Editing a nanobody against a DjlA N-terminal domain-containing protein

The surface this nanobody covers is built from helices and their adjoining loops, where leucines and prolines lie among charged side chains. It belongs to a co-chaperone DjlA N-terminal domain-containing protein from unclassified Bacteroidota.

Target sequence: MEPTLPSSDAEAPRLLQDLAFLHFAMAYGADEDLDDAEREEVTNKLCARYPDLERATVQTAAMKAMARFSDASDATAEAKRLAARLKGQLPGPARRLLYEDLARVAEADGTVLETEEDMLARFAEAWELEDRPRPPADG

Starting nanobody: QLQLVESGGGLVQAGGSLRLSCTASGSSDYMGWFRQGPGKEREFVAYINWSGDETYYADSVKGRFTISRDNAKNTLYLQMNSLKSEDTAVYYCAALPSPRRLFSYVWGKGTRVTVSS

A model of the two together, with the target as the first chain:
């Protein structure tokens, strides 16, 4: 019997780790000193957004993403490169919904920093996001 | 629940073509193909929405692969042209019930494609 595909022990899906990384980059920018509180906040946001995922899986993804974020020489640049790679992995509507989630993360911190605005602009560009669907036709 | 069965895999020479099919037991708003090469992680290949007017491709396959669907038959297709040895993989059909549920994919059991040099 072939093992189930994502069943490395407690291993989080790569996409989930990438989404967690983007949440850290958006929430904390270039902050290098993240701790358990920031990890738990990202974990809570992802659990609320993807309620079908088990919390342990999300915690593992957030832990790995936080380590990657802390080890990055330029986490903001890495987030922009990651967004560019995700363009081909997500359908357009999913990219739009992810953008909206990340924009809400920036807003929830009270003020939107220039670095957060720049990242959001680059995500929108990378994901080819446009305004709402075309206006309704008179008909 | 929704079940997916892939077919059409096989051995093909580099530069050749192959068409994969995936028959679903029901409908889904988004369907797509993923693949997993030897010793590699599963990677996205292509997605298509219900109406067929939104298609998405991995950069590595753009211009060579075409995704399509026949909703009357609940069947998803992948036309693979100009095949390369790096296209060797098990190809999985996937259904994504909605764009909001990125982690609720339904998976087929896969069909093997081997591209010989």
């Amino acid at each position: 019997m072939e093992p189930t595909l994502p069943s490395s022990d407690a291993e989080a899906p790569r996409l989930l780790q990438d989404l967690a990384f983007l949440h850290f980059a958006m929430a904390y920018g270039a902050d290098e000193d993240l701790d358990d509180a920031e990890r738990e906040e990202v974990t809570n946001k992802l659990c609320a957004r993807y309620p079908d995922l088990e919390r342990a899986t999300v915690q593992t993804a957030a832990m790995k993403a936080m380590a990657r974020f802390s080890d990055a020489s330029d986490a903001t640049a890495e987030a922009k490169r990651l967004a560019a790679r995700l363009k081909g992995q997500l359908p357009g509507p999913a990219r739009r919904l992810l953008y909206e989630d990340l924009a809400r993360v920036a807003e929830a911190d009270g003020t939107v920093l220039e670095t957060e605005e720049d990242m959001l602009a680059r995500f929108a560009e990378a994901w080819e996001l446009e305004d709402r669907p075309r206006p309704p036709a008179d008909g | 629940q929704l079940q997916l069965v892939e077919s059409g895999g096989g051995l093909v020479q580099a530069g050749g073509s192959l068409r994969l099919s995936c028959t679903a037991s029901g409908s889904s708003d988004y369907m797509g193909w993923f693949r997993q090469g030897p010793g590699k992680e599963r990677e996205f290949v292509a997605y298509i929405n219900w109406s067929g007017d939104e298609t998405y491709y991995a950069d590595s396959v753009k211009g060579r692969f075409t995704i399509s669907r026949d909703n009357a038959k609940n069947t998803l297709y992948l036309q693979m042209n100009s095949l390369k040895s790096e296209d060797t993989a098990v190809y999985y059909c996937a259904a994504l019930p909605s764009p909001r549920r990125l982690f609720s994919y339904v998976w087929g059991k896969g069909t093997r494609v081997t591209v010989s040099s």

All structures and outcomes here are computed predictions, with no affinity measurements behind them. Residues are numbered sequentially along each chain, not by an antibody scheme. Each mutant is made from, and compared with, the best design so far, called the template. The first template is the starting nanobody, which has no reliable modelled position on the target.

Mutant 1. Y30V, R100V and F103V put valine into the binder's first and third variable loops, CDR1 and CDR3. Without a reliable pose, the old residues have no known partners. The predicted effect is negative. The mutant cannot be placed either, so no contacts explain the loss.

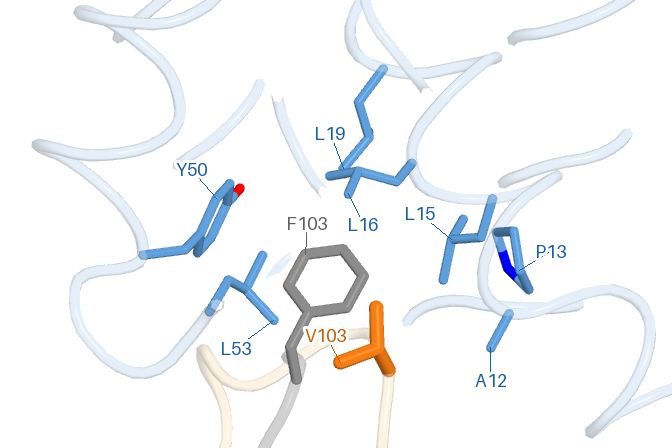
F103V with target Leu15, Leu16, Leu19 and Tyr50; in close-ups the old side chain is gray, the new one orange and the target's residues blue. Throughout, dashed lines are the polar contacts of just the one model drawn; the text counts only contacts that most of the models share.

Mutant 2. L96Q, R100Y and F103I add an amide, swap a charge for a ring and trade another ring for a branched chain, all at CDR3 positions with unknown contacts. This mutant underperforms in silico, and its pose is also uncertain.

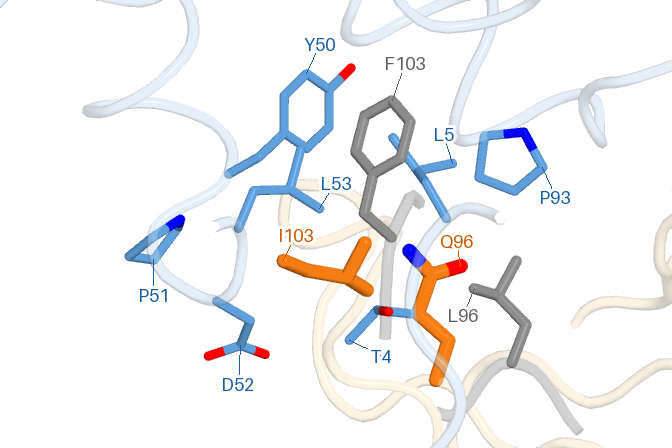
F103I and L96Q with target Tyr50, Asp52, Leu53 and Pro93.

Mutant 3. L102Y, F103V and S104D shift the aromatic ring one place along CDR3 and add an acid. What the old residues touched is unknown. The predicted effect is negative, with no dependable interface to show why.

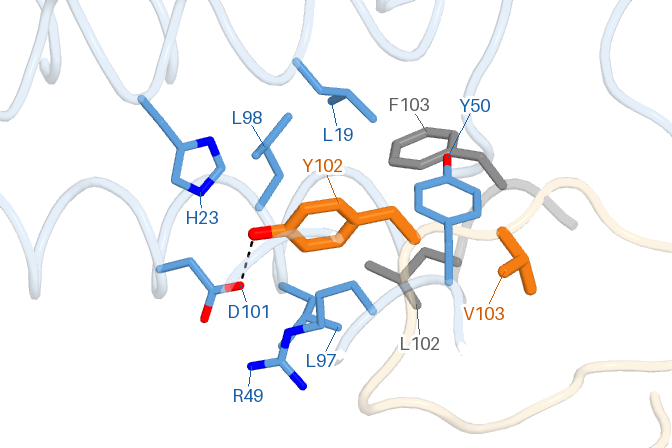
L102Y and F103V with target Arg49, Tyr50 and Leu97, the old binder laid onto the new pose.

Mutant 4. P99W, R101K and L102M replace a rigid proline with a bulky ring and make two milder swaps, again without known partners. The combination underperforms in silico and finds no clear pose. Losing proline might loosen the loop, but that edit is not tested alone.

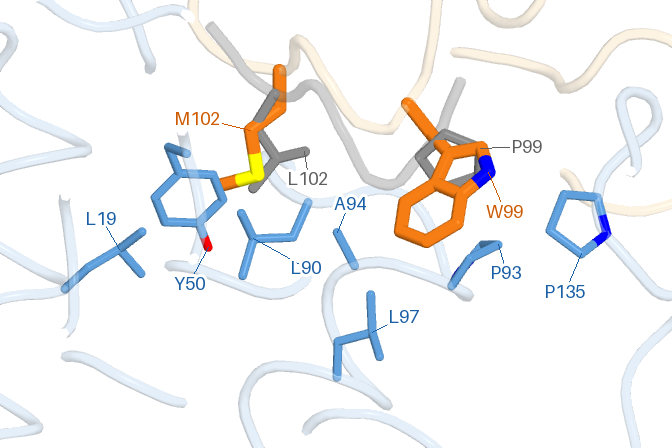
L102M and P99W with target Tyr50, Leu90, Pro93 and Ala94.

Mutant 5. Y30M, P99F and F103W put large hydrophobic side chains at binder positions whose contacts are undefined. Their predicted effect is negative, and the placement stays unresolved. Extra aromatic bulk does not appear sufficient to anchor the binder.

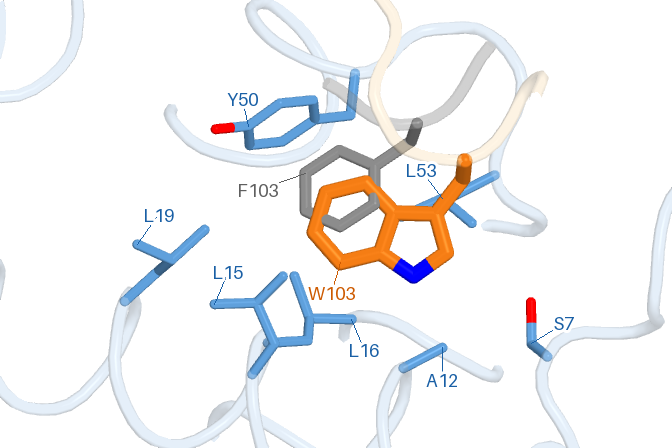
F103W with target Leu15, Leu16, Leu19 and Tyr50.

Mutant 6. L96Y, R100D and F103D give CDR3 a tyrosine and two acids in place of residues with no assigned partners. In silico, the mutant underperforms. With no trustworthy pose, the loss cannot be traced to any one edit.

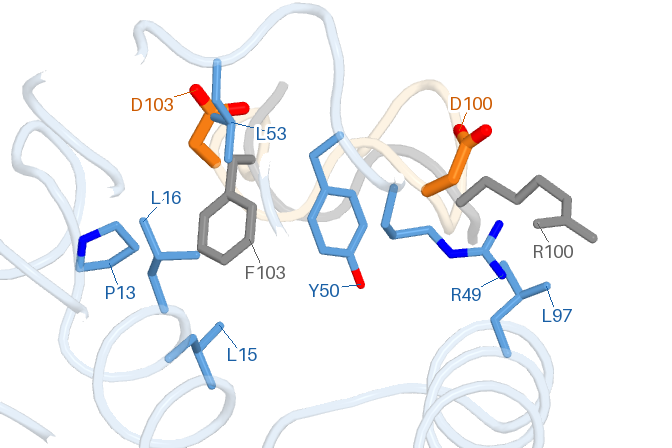
F103D and R100D with target Leu15, Arg49, Tyr50 and Leu97.

Mutant 7. R100Y, R101S and F103I remove both CDR3 arginines and the nearby phenylalanine, whose contacts are unknown. The predicted effect is negative. Shedding positive charge, at least in this combination, does not settle the binder on a site.

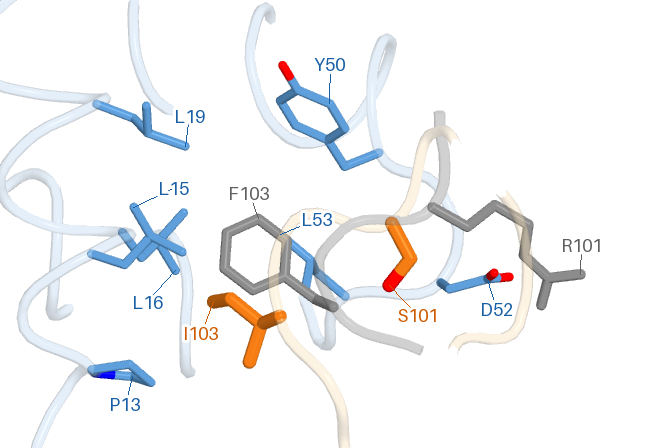
F103I and R101S with target Leu16, Tyr50, Asp52 and Leu53.

Mutant 8. Y30T and F103G strip away two aromatic rings with no established partners. The result underperforms in silico. Glycine may make CDR3 too flexible, though the pose is too uncertain to support an explanation.

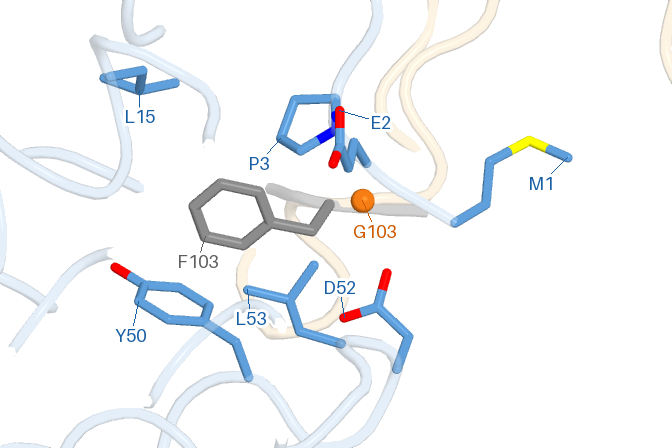
F103G with target Leu15, Tyr50, Asp52 and Leu53.

Mutant 9. L102K, F103M and S104V add a charge and remove a ring and a hydroxyl in a CDR3 stretch whose contacts are undetermined. The predicted effect is negative, and no credible interface emerges to account for it.

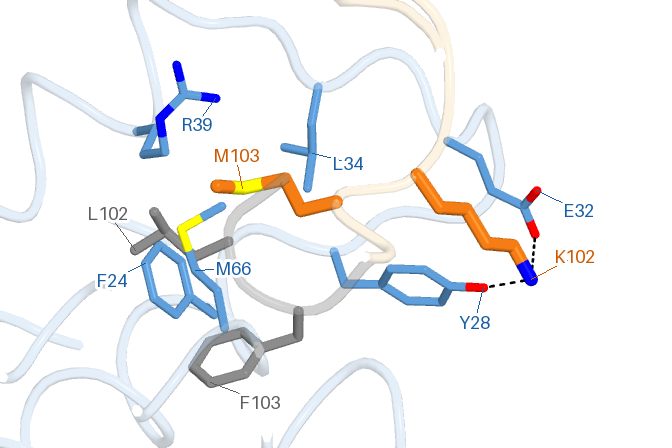
F103M and L102K with target Phe24, Tyr28 and Glu32, the old binder laid onto the new pose.

Mutant 10. Y47N, R100I and L102Y combine an edit just before CDR2 with two in CDR3, none at a known contact. This mutant underperforms in silico and cannot be placed reliably. The starting nanobody remains the template.

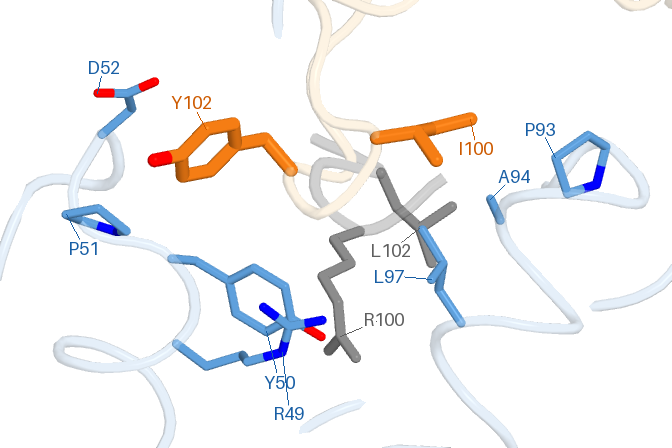
L102Y and R100I with target Arg49, Tyr50, Pro93 and Leu97, the old binder laid onto the new pose.

Mutant 11. Y47V, R100D and R101A shrink a tyrosine and turn the arginine pair into an acid and an alanine. The old residues have no assignable contacts. The predicted effect is strongly positive, and this mutant becomes the template. In the pose that emerges, binder Val47 rests on target Pro91, while binder Asp100 forms a salt bridge with target Arg49 and lies against Leu97. Binder Ala101 makes no lasting contact. The charge reversal plausibly replaces repulsion near target Arg49 with attraction. However, R100D also appears in mutant 6, so any benefit seems to depend on the accompanying residues.

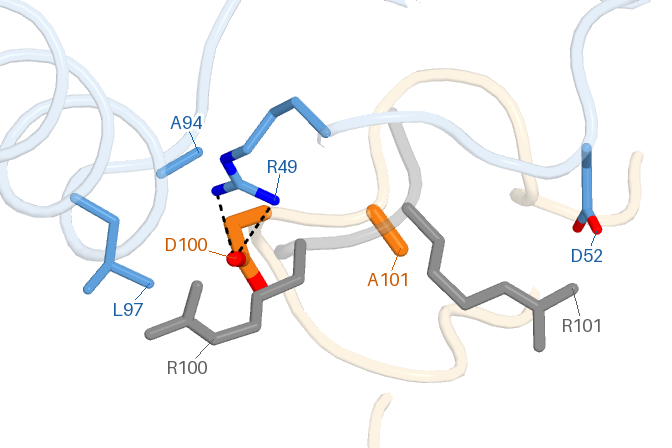
R100D and R101A with target Arg49, Asp52, Ala94 and Leu97.

Mutant 12. W50R and Y56D replace two aromatics in and beside CDR2. Binder Trp50 has no persistent contact, whereas Tyr56 leans on target Pro93. The mutant outperforms the template in silico, and both edits carry forward. Binder Asp56 hydrogen-bonds to the backbone of target Gly92, while Arg50 finds no regular partner. Elsewhere, binder Pro99 meets target Ala94, and binder Asp100 adds packing against target Arg49. An acid may suit the start of this target helix, where backbone NH groups tend to be free, though the two edits are not separated.

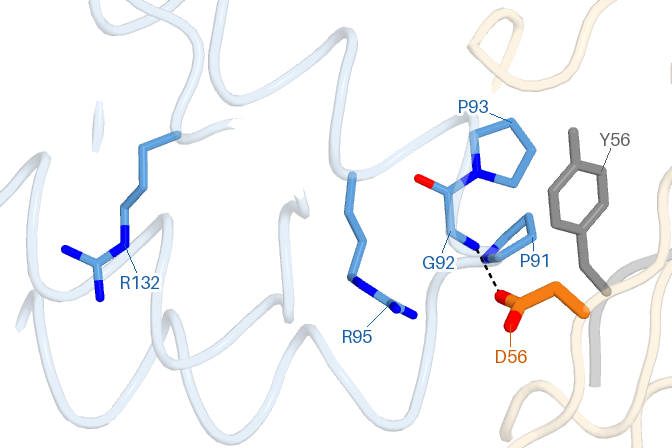
Y56D with target Pro91, Gly92, Pro93 and Arg95.

Mutant 13. P97D, D100R and S104K rearrange CDR3's charges. Binder Pro97 has no stable contact, Asp100 touches target Leu97 and pairs with Arg49, and binder Ser104 hydrogen-bonds to target Asp52. The predicted effect is strongly negative. Binder Lys104 gains a salt bridge with target Asp52, but binder Arg100 brings its positive charge close to target Arg49, and binder Phe34 loses target Pro91. Repulsion is a likely contributor, perhaps along with the loss of proline's rigidity.

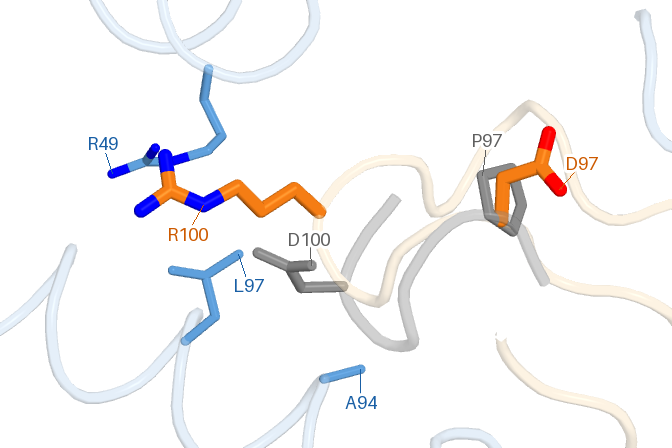
D100R and P97D with target Arg49, Ala94 and Leu97.

Mutant 14. D56Y, L96D and D100R alter, respectively, the hydrogen-bond partner of target Gly92, a leucine that just grazes target Pro91, and the acid beside target Arg49 and Leu97. The mutant underperforms in silico by a wide margin and loses its defined pose. Arginine at binder position 100 may again be unfavorable, but no contacts are available to confirm this.

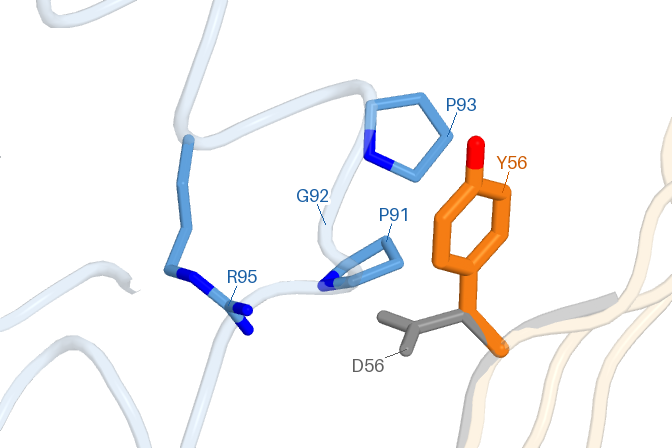
D56Y with target Pro91, Gly92, Pro93 and Arg95, the mutant laid onto the template's pose.

Mutant 15. V47Y, D53N and T55K restore the original tyrosine and make the CDR2 region more positive. Binder Val47 touches target Pro91, while binder Asp53 and Thr55 have no consistent partners. The predicted effect is positive, making this the template. Binder Tyr47 spans target Pro91 and Pro93, while Asn53 and Lys55 remain unengaged. The pose shifts: binder Glu41 trades its salt bridge with target Arg85 for contact with Gln89, and binder Asp100 reaches target Pro93. Binder Asp56 loses its bond to target Gly92, and binder Pro99 leaves target Ala94. Aromatic rings fit well against prolines, which may explain the gain, although the other edits could contribute.

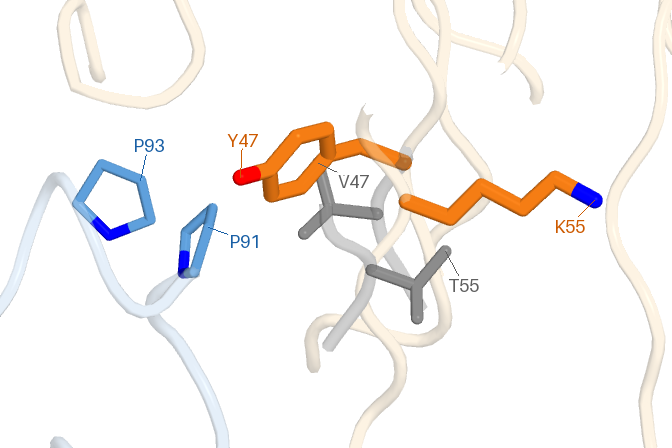
V47Y and T55K with target Pro91 and Pro93.

Mutant 16. D100N, L102F and F103W neutralize an acid and enlarge two hydrophobic residues. Binder Asp100 now lies against target Pro93, Ala94 and Leu97; Leu102 touches target Tyr50, Leu90 and Ala94; and Phe103 nestles among target Leu15, Leu16, Leu19, Tyr50 and Leu53. The mutant underperforms heavily in silico and has no dependable pose. The larger rings may not fit, or the lost charge may matter.

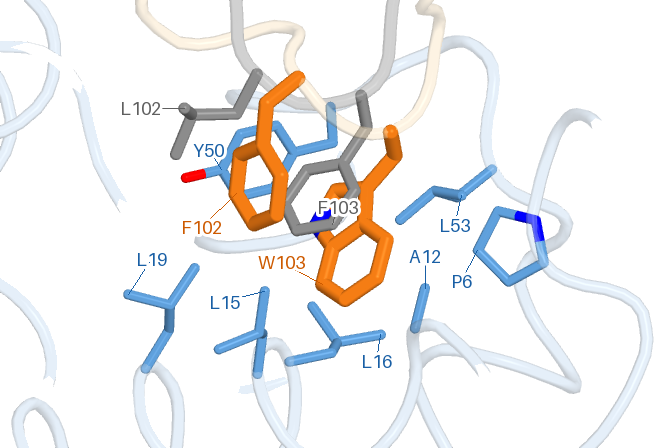
F103W and L102F with target Leu15, Leu16, Leu19, Tyr50 and Leu53.

The best design is mutant 15, which far outperforms the start in silico and has a confidently predicted interface. It carries W50R, D53N, T55K, Y56D, R100D and R101A, with position 47 back to tyrosine.

Final nanobody: QLQLVESGGGLVQAGGSLRLSCTASGSSDYMGWFRQGPGKEREFVAYINRSGNEKDYADSVKGRFTISRDNAKNTLYLQMNSLKSEDTAVYYCAALPSPDALFSYVWGKGTRVTVSS

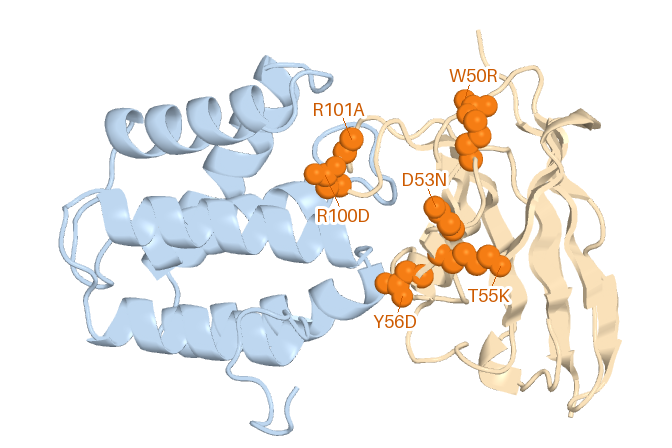
The final complex, with the target pale blue, the binder pale orange and side chains that differ from the start as orange spheres.

The predictions favor a binder that covers two hydrophobic patches. In CDR3, Leu102 and Phe103 occupy the leucine-rich surface around target Tyr50. Every mutant replacing either underperforms, though always alongside other edits. On the binder's framework, aromatic Phe34, Phe44 and Tyr47 gather around target Pro91. Polar links complete the modelled interface: binder Phe44 makes a backbone hydrogen bond with target Gly88, binder Ser104 hydrogen-bonds to target Asp52, and binder Asp59 pairs with target Lys87, despite lying near target Glu128.

At binder positions 100 and 101, the predictions favor aspartate followed by a small neutral residue. The salt bridge to target Arg49 is absent from the final pose, so aspartate's fit against target Pro93, Ala94 and Leu97 may matter as well as its charge. The computed results argue against arginine at 100, and against enlarging or charging the residues at 102 and 103 or removing the ring at 103.